# Side-chain changes in a minibinder against a CENP-V/GFA domain-containing protein

This site on a CENP-V/GFA domain-containing protein posed a problem of mixed chemistry. Its hydrophobic side chains lay among basic and acidic ones, mostly on loops, so a binder had to cover nonpolar surface while accommodating charges of both signs.

Target sequence: MTANAKPEIELRANCACGEVTLSVAGRIRSMFMCSCEDCQRATGTGHSTVALARPADVTVTGPTASFARPAHSGATLTRWFCPACGTPLYAQSSRAPDLLMLPVGLFGSSADWFAPNQLIFARSHHEWDALPDGLPQHDTYRDPETPR

Starting minibinder, 70 residues: HYNFPTVEEFDAAEYDIFEYDYIIRYYRLQYAETSGAPISPEIEAALKKLDTRLDAETMREFLKLIEEQQ

Backbone model:
Amino acid sequence: MTANAKPEIELRANCACGEVTLSVAGRIRSMFMCSCEDCQRATGTGHSTVALARPADVTVTGPTASFARPAHSGATLTRWFCPACGTPLYAQSSRAPDLLMLPVGLFGSSADWFAPNQLIFARSHHEWDALPDGLPQHDTYRDPETPR
Amino acid sequence: HYNFPTVEEFDAAEYDIFEYDYIIRYYRLQYAETSGAPISPEIEAALKKLDTRLDAETMREFLKLIEEQQ
């Protein structure tokens, strides 16, 4: 199995209405899927698909709005989106200020580089929501049940 | 039992954020299984900081304290 966990990308994406552009140029720091209830609500699907990037590698142009809420970890999770069309753009946890969470679907047909390295909150996973086999699974960032 | 990365090794490895959590948990488990002694105040403070700020700089502070303990 090839461990290409940190692809180097240079891409741009637009929200659905075109008013916001997100550009990323740099090495992706991690890639995961999360089945927690908050991610299900935020996406409207059974799980989120997330790539982590450094803020310095991401440029956002255009009007954005945000929503902040407590995460299960106790940190504040803030999501940014286009106020005109609602397209999600990126998110950030106050606990991880050096990282932005990019919804991989924002890149559309240019998302072939996505290769998740783990599944988070798989216990909240629905049977109808097929997830990749053979990945490490965690119930939380802070309290994995098994040492590596 | 096992080795923690030095700060130099940590920087060179370019770990992701989930690997930070694994390193922290491994430290806590080693104390539970091989010691019973209280964690030093400096290391305990670094662990508490990591509870609210999980980034490379804070990981380096923690790992440096581990290096000095060894």

All structures and effects on binding were computational judgments of a predicted interface, and none was measured. Each trial was made on, and compared with, the working design, meaning the best variant up to that point.

## Trial 1: R25M and T52Q

The R25M and T52Q mutant had diminished predicted binding and was set aside. Binder Arg25 in helix 2 had only grazed target Glu145 and Arg148, as Thr52 in helix 3 had grazed target Ser94 and Arg95. The variant could not be placed reliably, and those marginal contacts did not explain why.

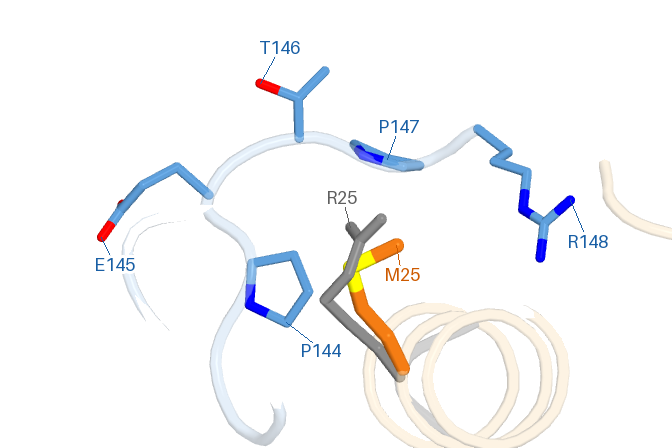
R25M laid onto the earlier pose, with the old side chain gray, the new one orange and target residues Pro144 to Arg148 blue. Throughout, dashed lines are the polar contacts of just the one model drawn; some don't hold up in repeat predictions, and the text doesn't count them.

## Trial 2: D55T

With D55T applied, contact with the target was expected to strengthen. Binder loop residue Asp55 had sat near target Asp98, whereas threonine packed against both that residue and Pro97, probably relieving repulsion between the carboxylates. The pose shifted, and binder Asp21 gained a salt bridge to target Arg95. D55T was carried forward.

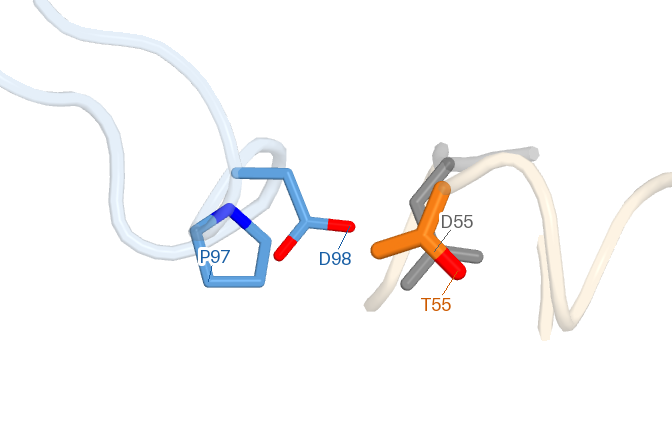
D55T beside target Pro97 and Asp98.

## Trial 3: I17L and T52E

The binder was altered by I17L and T52E, and its modelled grip loosened greatly. Ile17 in helix 2 had rested against target Leu99, while binder Thr52 was peripheral. No dependable pose emerged. Leucine's different branching may have spoiled the fit, but the added charge could also have contributed.

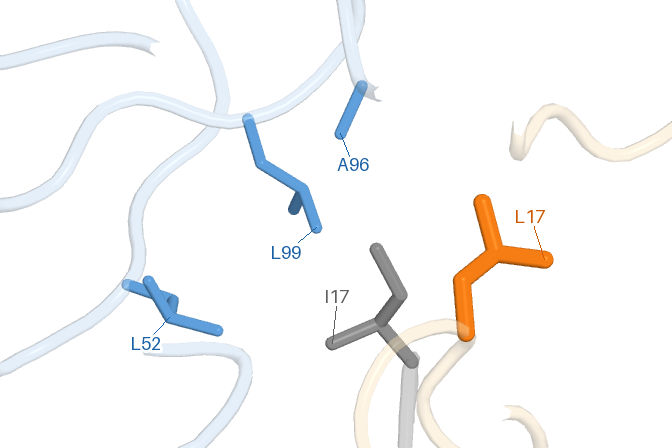
I17L with target Leu52, Ala96 and Leu99.

## Trial 4: D21W

D21W weakened predicted binding. This helix 2 position traded its salt bridge with target Arg95 for packing against His138 and Arg142. The pose shifted, binder Asp16 lost its hydrogen bond to target Asn117, and binder Tyr22 left target Pro144. Accommodating the indole apparently cost more than it returned.

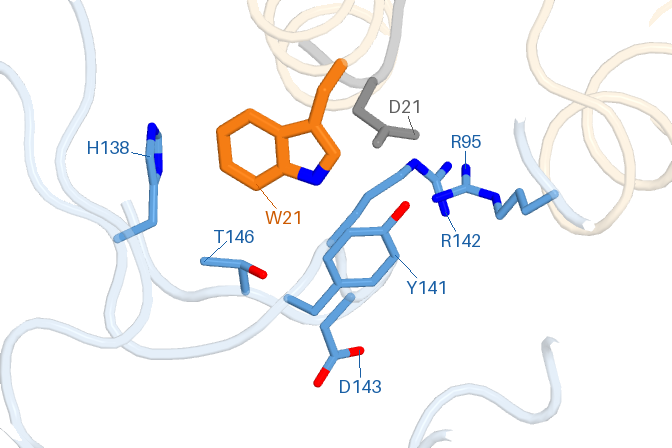
D21W among target Arg95, His138, Tyr141 and Arg142.

## Trial 5: E19Y and L50W

For the E19Y and L50W mutant, computed binding was sharply diminished. Glu19 in helix 2 had formed a salt bridge with target Arg148, and Leu50 in helix 3 a backbone hydrogen bond with target Arg95. The variant removed a charge and added two aromatic groups, but without a trustworthy pose the cause remained open.

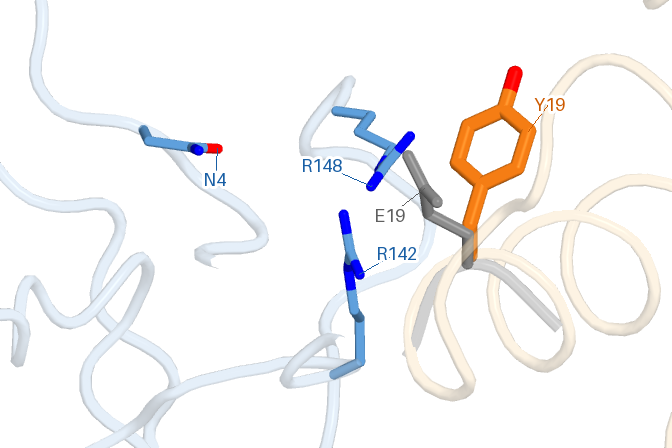
E19Y with target Asn4, Arg142 and Arg148.

## Trial 6: E14D and Y26R

When E14D and Y26R were applied, binding was predicted to strengthen. In a shifted pose, binder loop residue Asp14 kept the backbone hydrogen bond to target Lys6, added packing against it and formed a salt bridge with target Arg29. Position 26 in helix 2 made no lasting contact before or after. The shorter acid plausibly suited this basic patch, although neither change was tested alone. Both were kept.

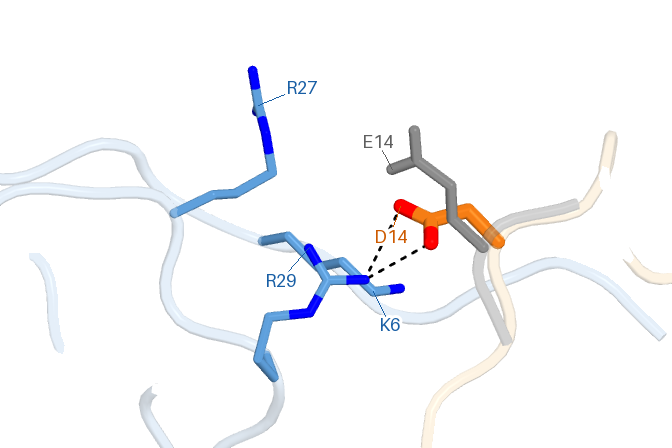
E14D near target Lys6, Arg27 and Arg29.

## Trial 7: D16N

Altering the binder by D16N greatly loosened its predicted grip. Binder loop residue Asp16 had hydrogen-bonded to target Asn4 and Ser30, whereas asparagine lay against target Phe32 in a different pose. Since the two side chains are similar in size, the carboxylate's charge or its two accepting oxygens probably mattered.

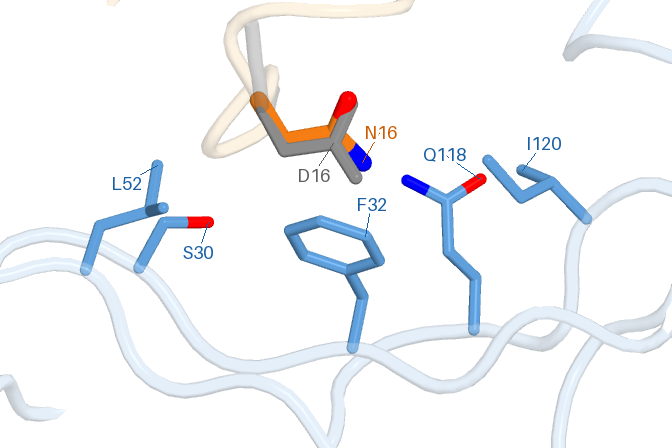
D16N, with the old binder laid onto the new pose, near target Ser30, Phe32 and Gln118.

## Trial 8: R53V

R53V strengthened modelled binding and joined the working design. Both side chains at this binder loop position packed against target Pro97. Elsewhere, binder Phe18 left target Tyr141, and binder Asp21 lost its bridge to target Arg95. The contacts did not explain the gain, though a small nonpolar group may suit a proline neighbor.

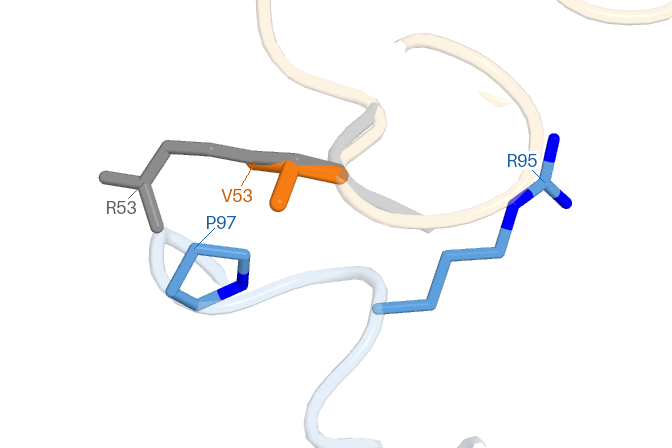
R53V beside target Arg95 and Pro97.

## Trial 9: T55K

The T55K mutant showed diminished binding in the prediction. Lysine only brushed target Pro97 and Asp98, where threonine had packed, and contacts elsewhere were both gained and lost. As threonine outranked aspartate and lysine alike, compact packing seemed more useful here than either charge.

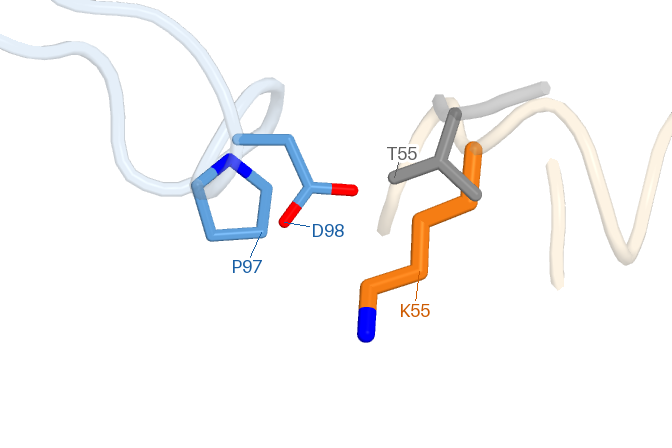
T55K with target Pro97 and Asp98.

## Trial 10: E19D

With E19D, binding was expected to persist about unchanged. Binder Glu19 had by now settled against target Met1, Ala3 and Asn4, hydrogen-bonding to the Asn4 backbone. Aspartate instead formed a salt bridge with target Arg148, which may have offset the lost N-terminal contacts. Glu19 was retained.

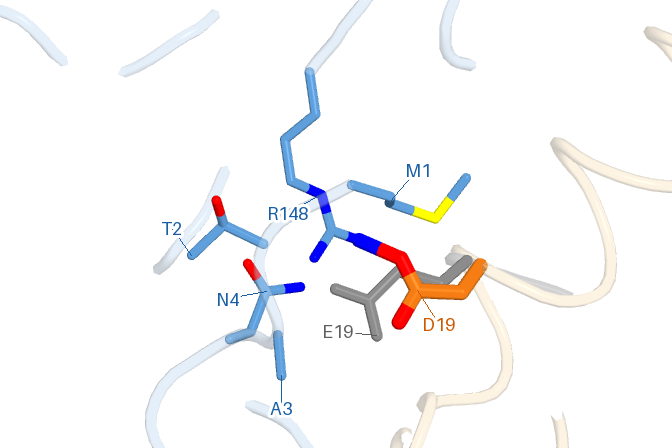
E19D with target Met1, Ala3, Asn4 and Arg148.

## Trial 11: Y15L

The binder received Y15L, and its computed grip loosened. Its loop residue Tyr15 had covered target Met1 and Ala3 and hydrogen-bonded to the Met1 backbone. Leucine kept only the Met1 packing, suggesting that hydrophobicity alone could not replace the ring and hydroxyl.

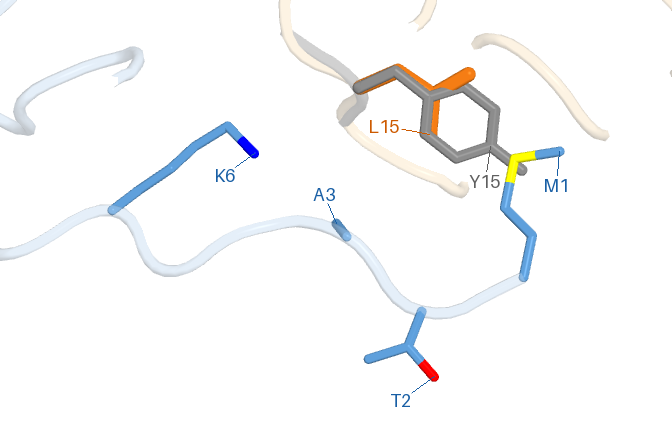
Y15L beside target Met1, Ala3 and Lys6.

## Trial 12: D21M and T52D

D21M and T52D left predicted binding about the same and were not adopted. Binder Met21 packed against target Tyr141, which aspartate had scarcely reached, while binder position 52 stayed marginal. Other contacts may have balanced out, as when binder Asp16 swapped a hydrogen bond to target Asn4 for one to Asn117.

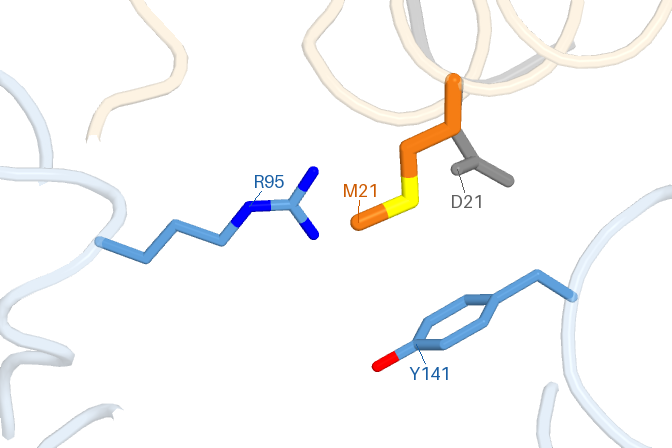
D21M with target Arg95 and Tyr141.

## Trial 13: D16E and L54G

In the D16E and L54G mutant, modelled binding fell steeply, and no reliable pose remained. Binder Asp16 had bonded to target Asn4 and Ser30, while binder loop residue Leu54 had held target Arg95 through packing and a hydrogen bond between backbones. Either the longer acid or glycine's flexibility and missing side chain could have been responsible.

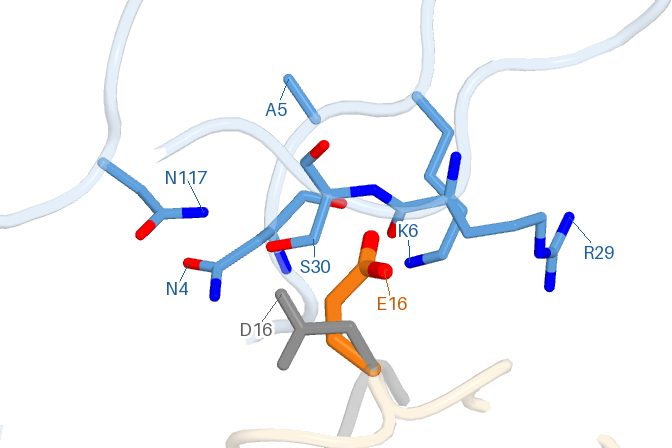
D16E laid onto the earlier pose, near target Asn4, Ser30 and Asn117.

## Trial 14: D51E and L54E

Once D51E and L54E were applied, binding was expected to weaken greatly. Both binder positions, 51 in helix 3 and 54 in the loop, kept their backbone hydrogen bonds to target Arg95, and Glu54 still packed there and added a salt bridge. However, binder Tyr15 lost target Ala3, and binder Asp16 lost target Asn4. The contacts did not fully explain so large a drop, though stripping water from the new carboxylate may have been costly.

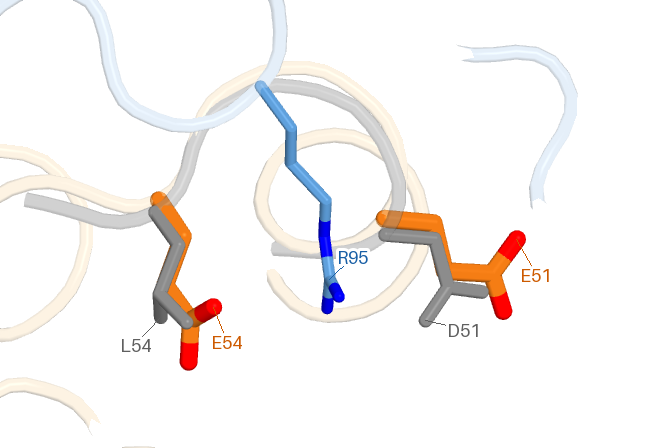
L54E and D51E beside target Arg95.

## Trial 15: R25K

R25K loosened the binder's predicted hold. Binder Arg25 had come to hydrogen-bond with the backbone of target Arg142 and lie against Pro144, whereas lysine merely skimmed target Asp139 and Tyr141. With charge conserved, the loss pointed to arginine's reach and hydrogen-bonding geometry.

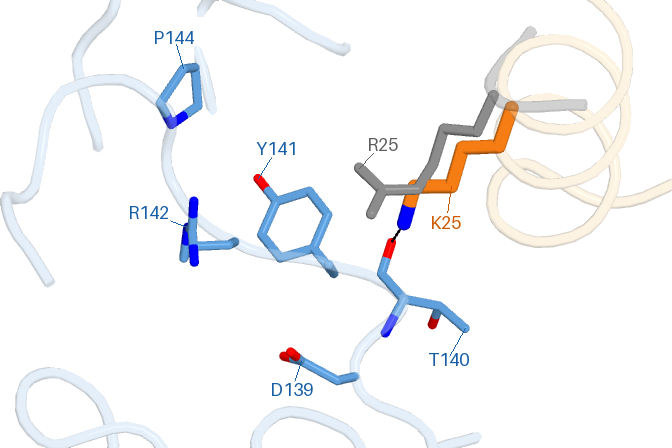
R25K among target Asp139, Tyr141, Arg142 and Pro144.

## Trial 16: L29K

L29K weakened computed binding. Leu29 in helix 2 had packed against target Pro144 and Glu145, but lysine found no stable partner despite the nearby acid. Binder Tyr22 also left target Arg142 and Pro144, so leucine may have helped seat this target loop.

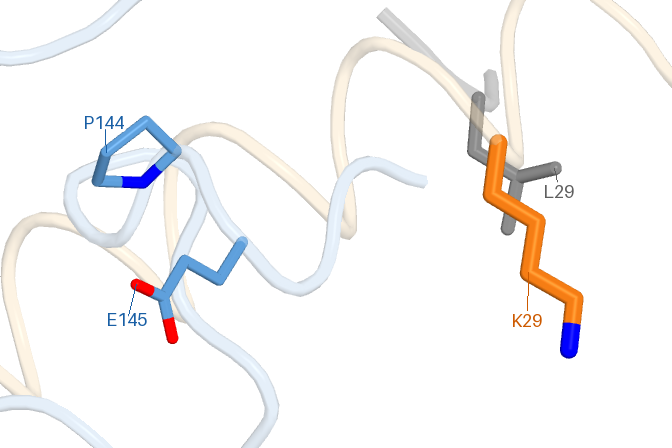
L29K near target Pro144 and Glu145.

## Trial 17: Y22D

The Y22D mutant had reduced predicted binding. Tyr22 in helix 2 had spanned target Met1, Arg142 and Pro144, while aspartate only grazed His138. Binder Leu29 lost target Pro144 too, suggesting that the two binder side chains supported one shared patch.

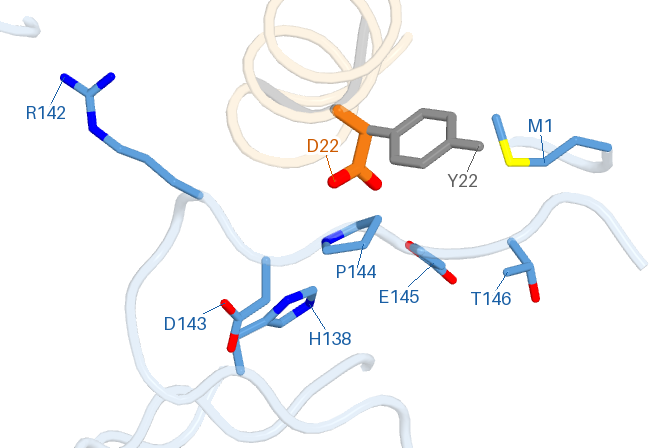
Y22D with target Met1, His138, Arg142 and Pro144.

## Trial 18: Y15I

With Y15I, contact with the target was predicted to weaken. Isoleucine gave up tyrosine's hydrogen bond to target Met1 and its packing on Met1 and Ala3, and hardly reached Lys6. Like leucine, it apparently lacked the length and hydroxyl that suited the target's N-terminus.

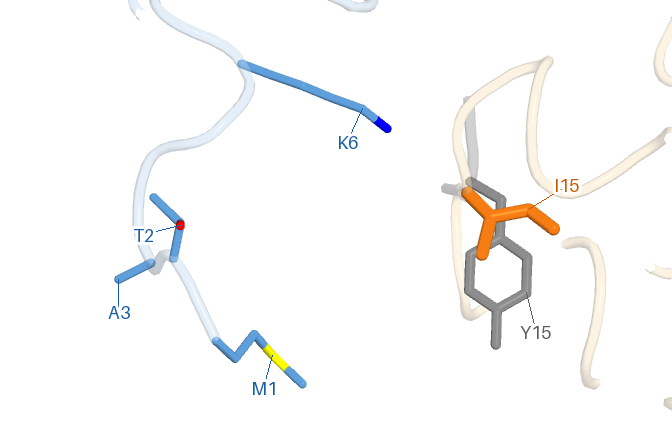
Y15I beside target Met1, Ala3 and Lys6.

## Trial 19: D21H

The binder was altered by D21H, and its modelled grip loosened greatly. A glancing contact with target Tyr141 became one with Arg95, and binder Leu29 lost target Pro144. These small differences did not account for the size of the drop.

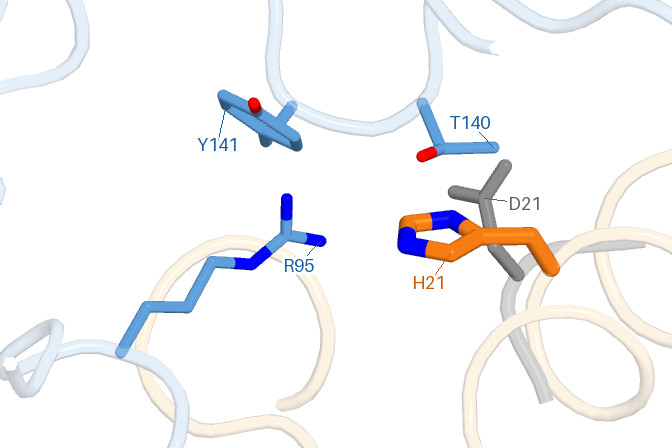
D21H with target Arg95, Thr140 and Tyr141.

## The design with E14D, Y26R, R53V and D55T

The best variant overall was the working design from trial 8. Its interface was predicted with confidence, and it ranked far above the start.

Final sequence: HYNFPTVEEFDAADYDIFEYDYIIRRYRLQYAETSGAPISPEIEAALKKLDTVLTAETMREFLKLIEEQQ

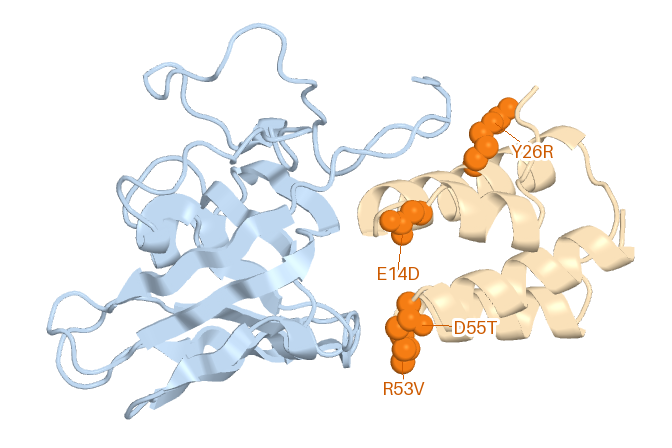
The whole final complex, with the target pale blue, the binder pale orange and side chains that differ from the start as orange spheres.

## What the predictions favored

Against the target's N-terminus, Arg29 and Ser30, the predictions favored a binder loop with a short acid at 14, tyrosine at 15 and especially aspartate at 16. In helix 2, hydrophobic Ile17 met target Leu99, and Phe18 met target Phe32 and Ile120, though neither was tested alone. Binder Tyr22, Arg25 and Leu29 supplied a ring, a guanidinium group and an aliphatic side chain to the target loop around Pro144, while binder position 19 accepted either acid.

Binder Leu50, Asp51 and Leu54 held target Arg95 through backbone hydrogen bonds. Beside them, compact uncharged side chains at 53 and 55 were favored against target Pro97 and Asp98.

The predictions disfavored binders with aliphatic residues at 15, an amide at 16, tryptophan or histidine at 21, aspartate at 22 or 55, or lysine at 25, 29 or 55. Salt bridges to target Arg95 appeared in several poorer variants, so preserving close packing and hydrogen bonds looked a better guide than adding charge pairs.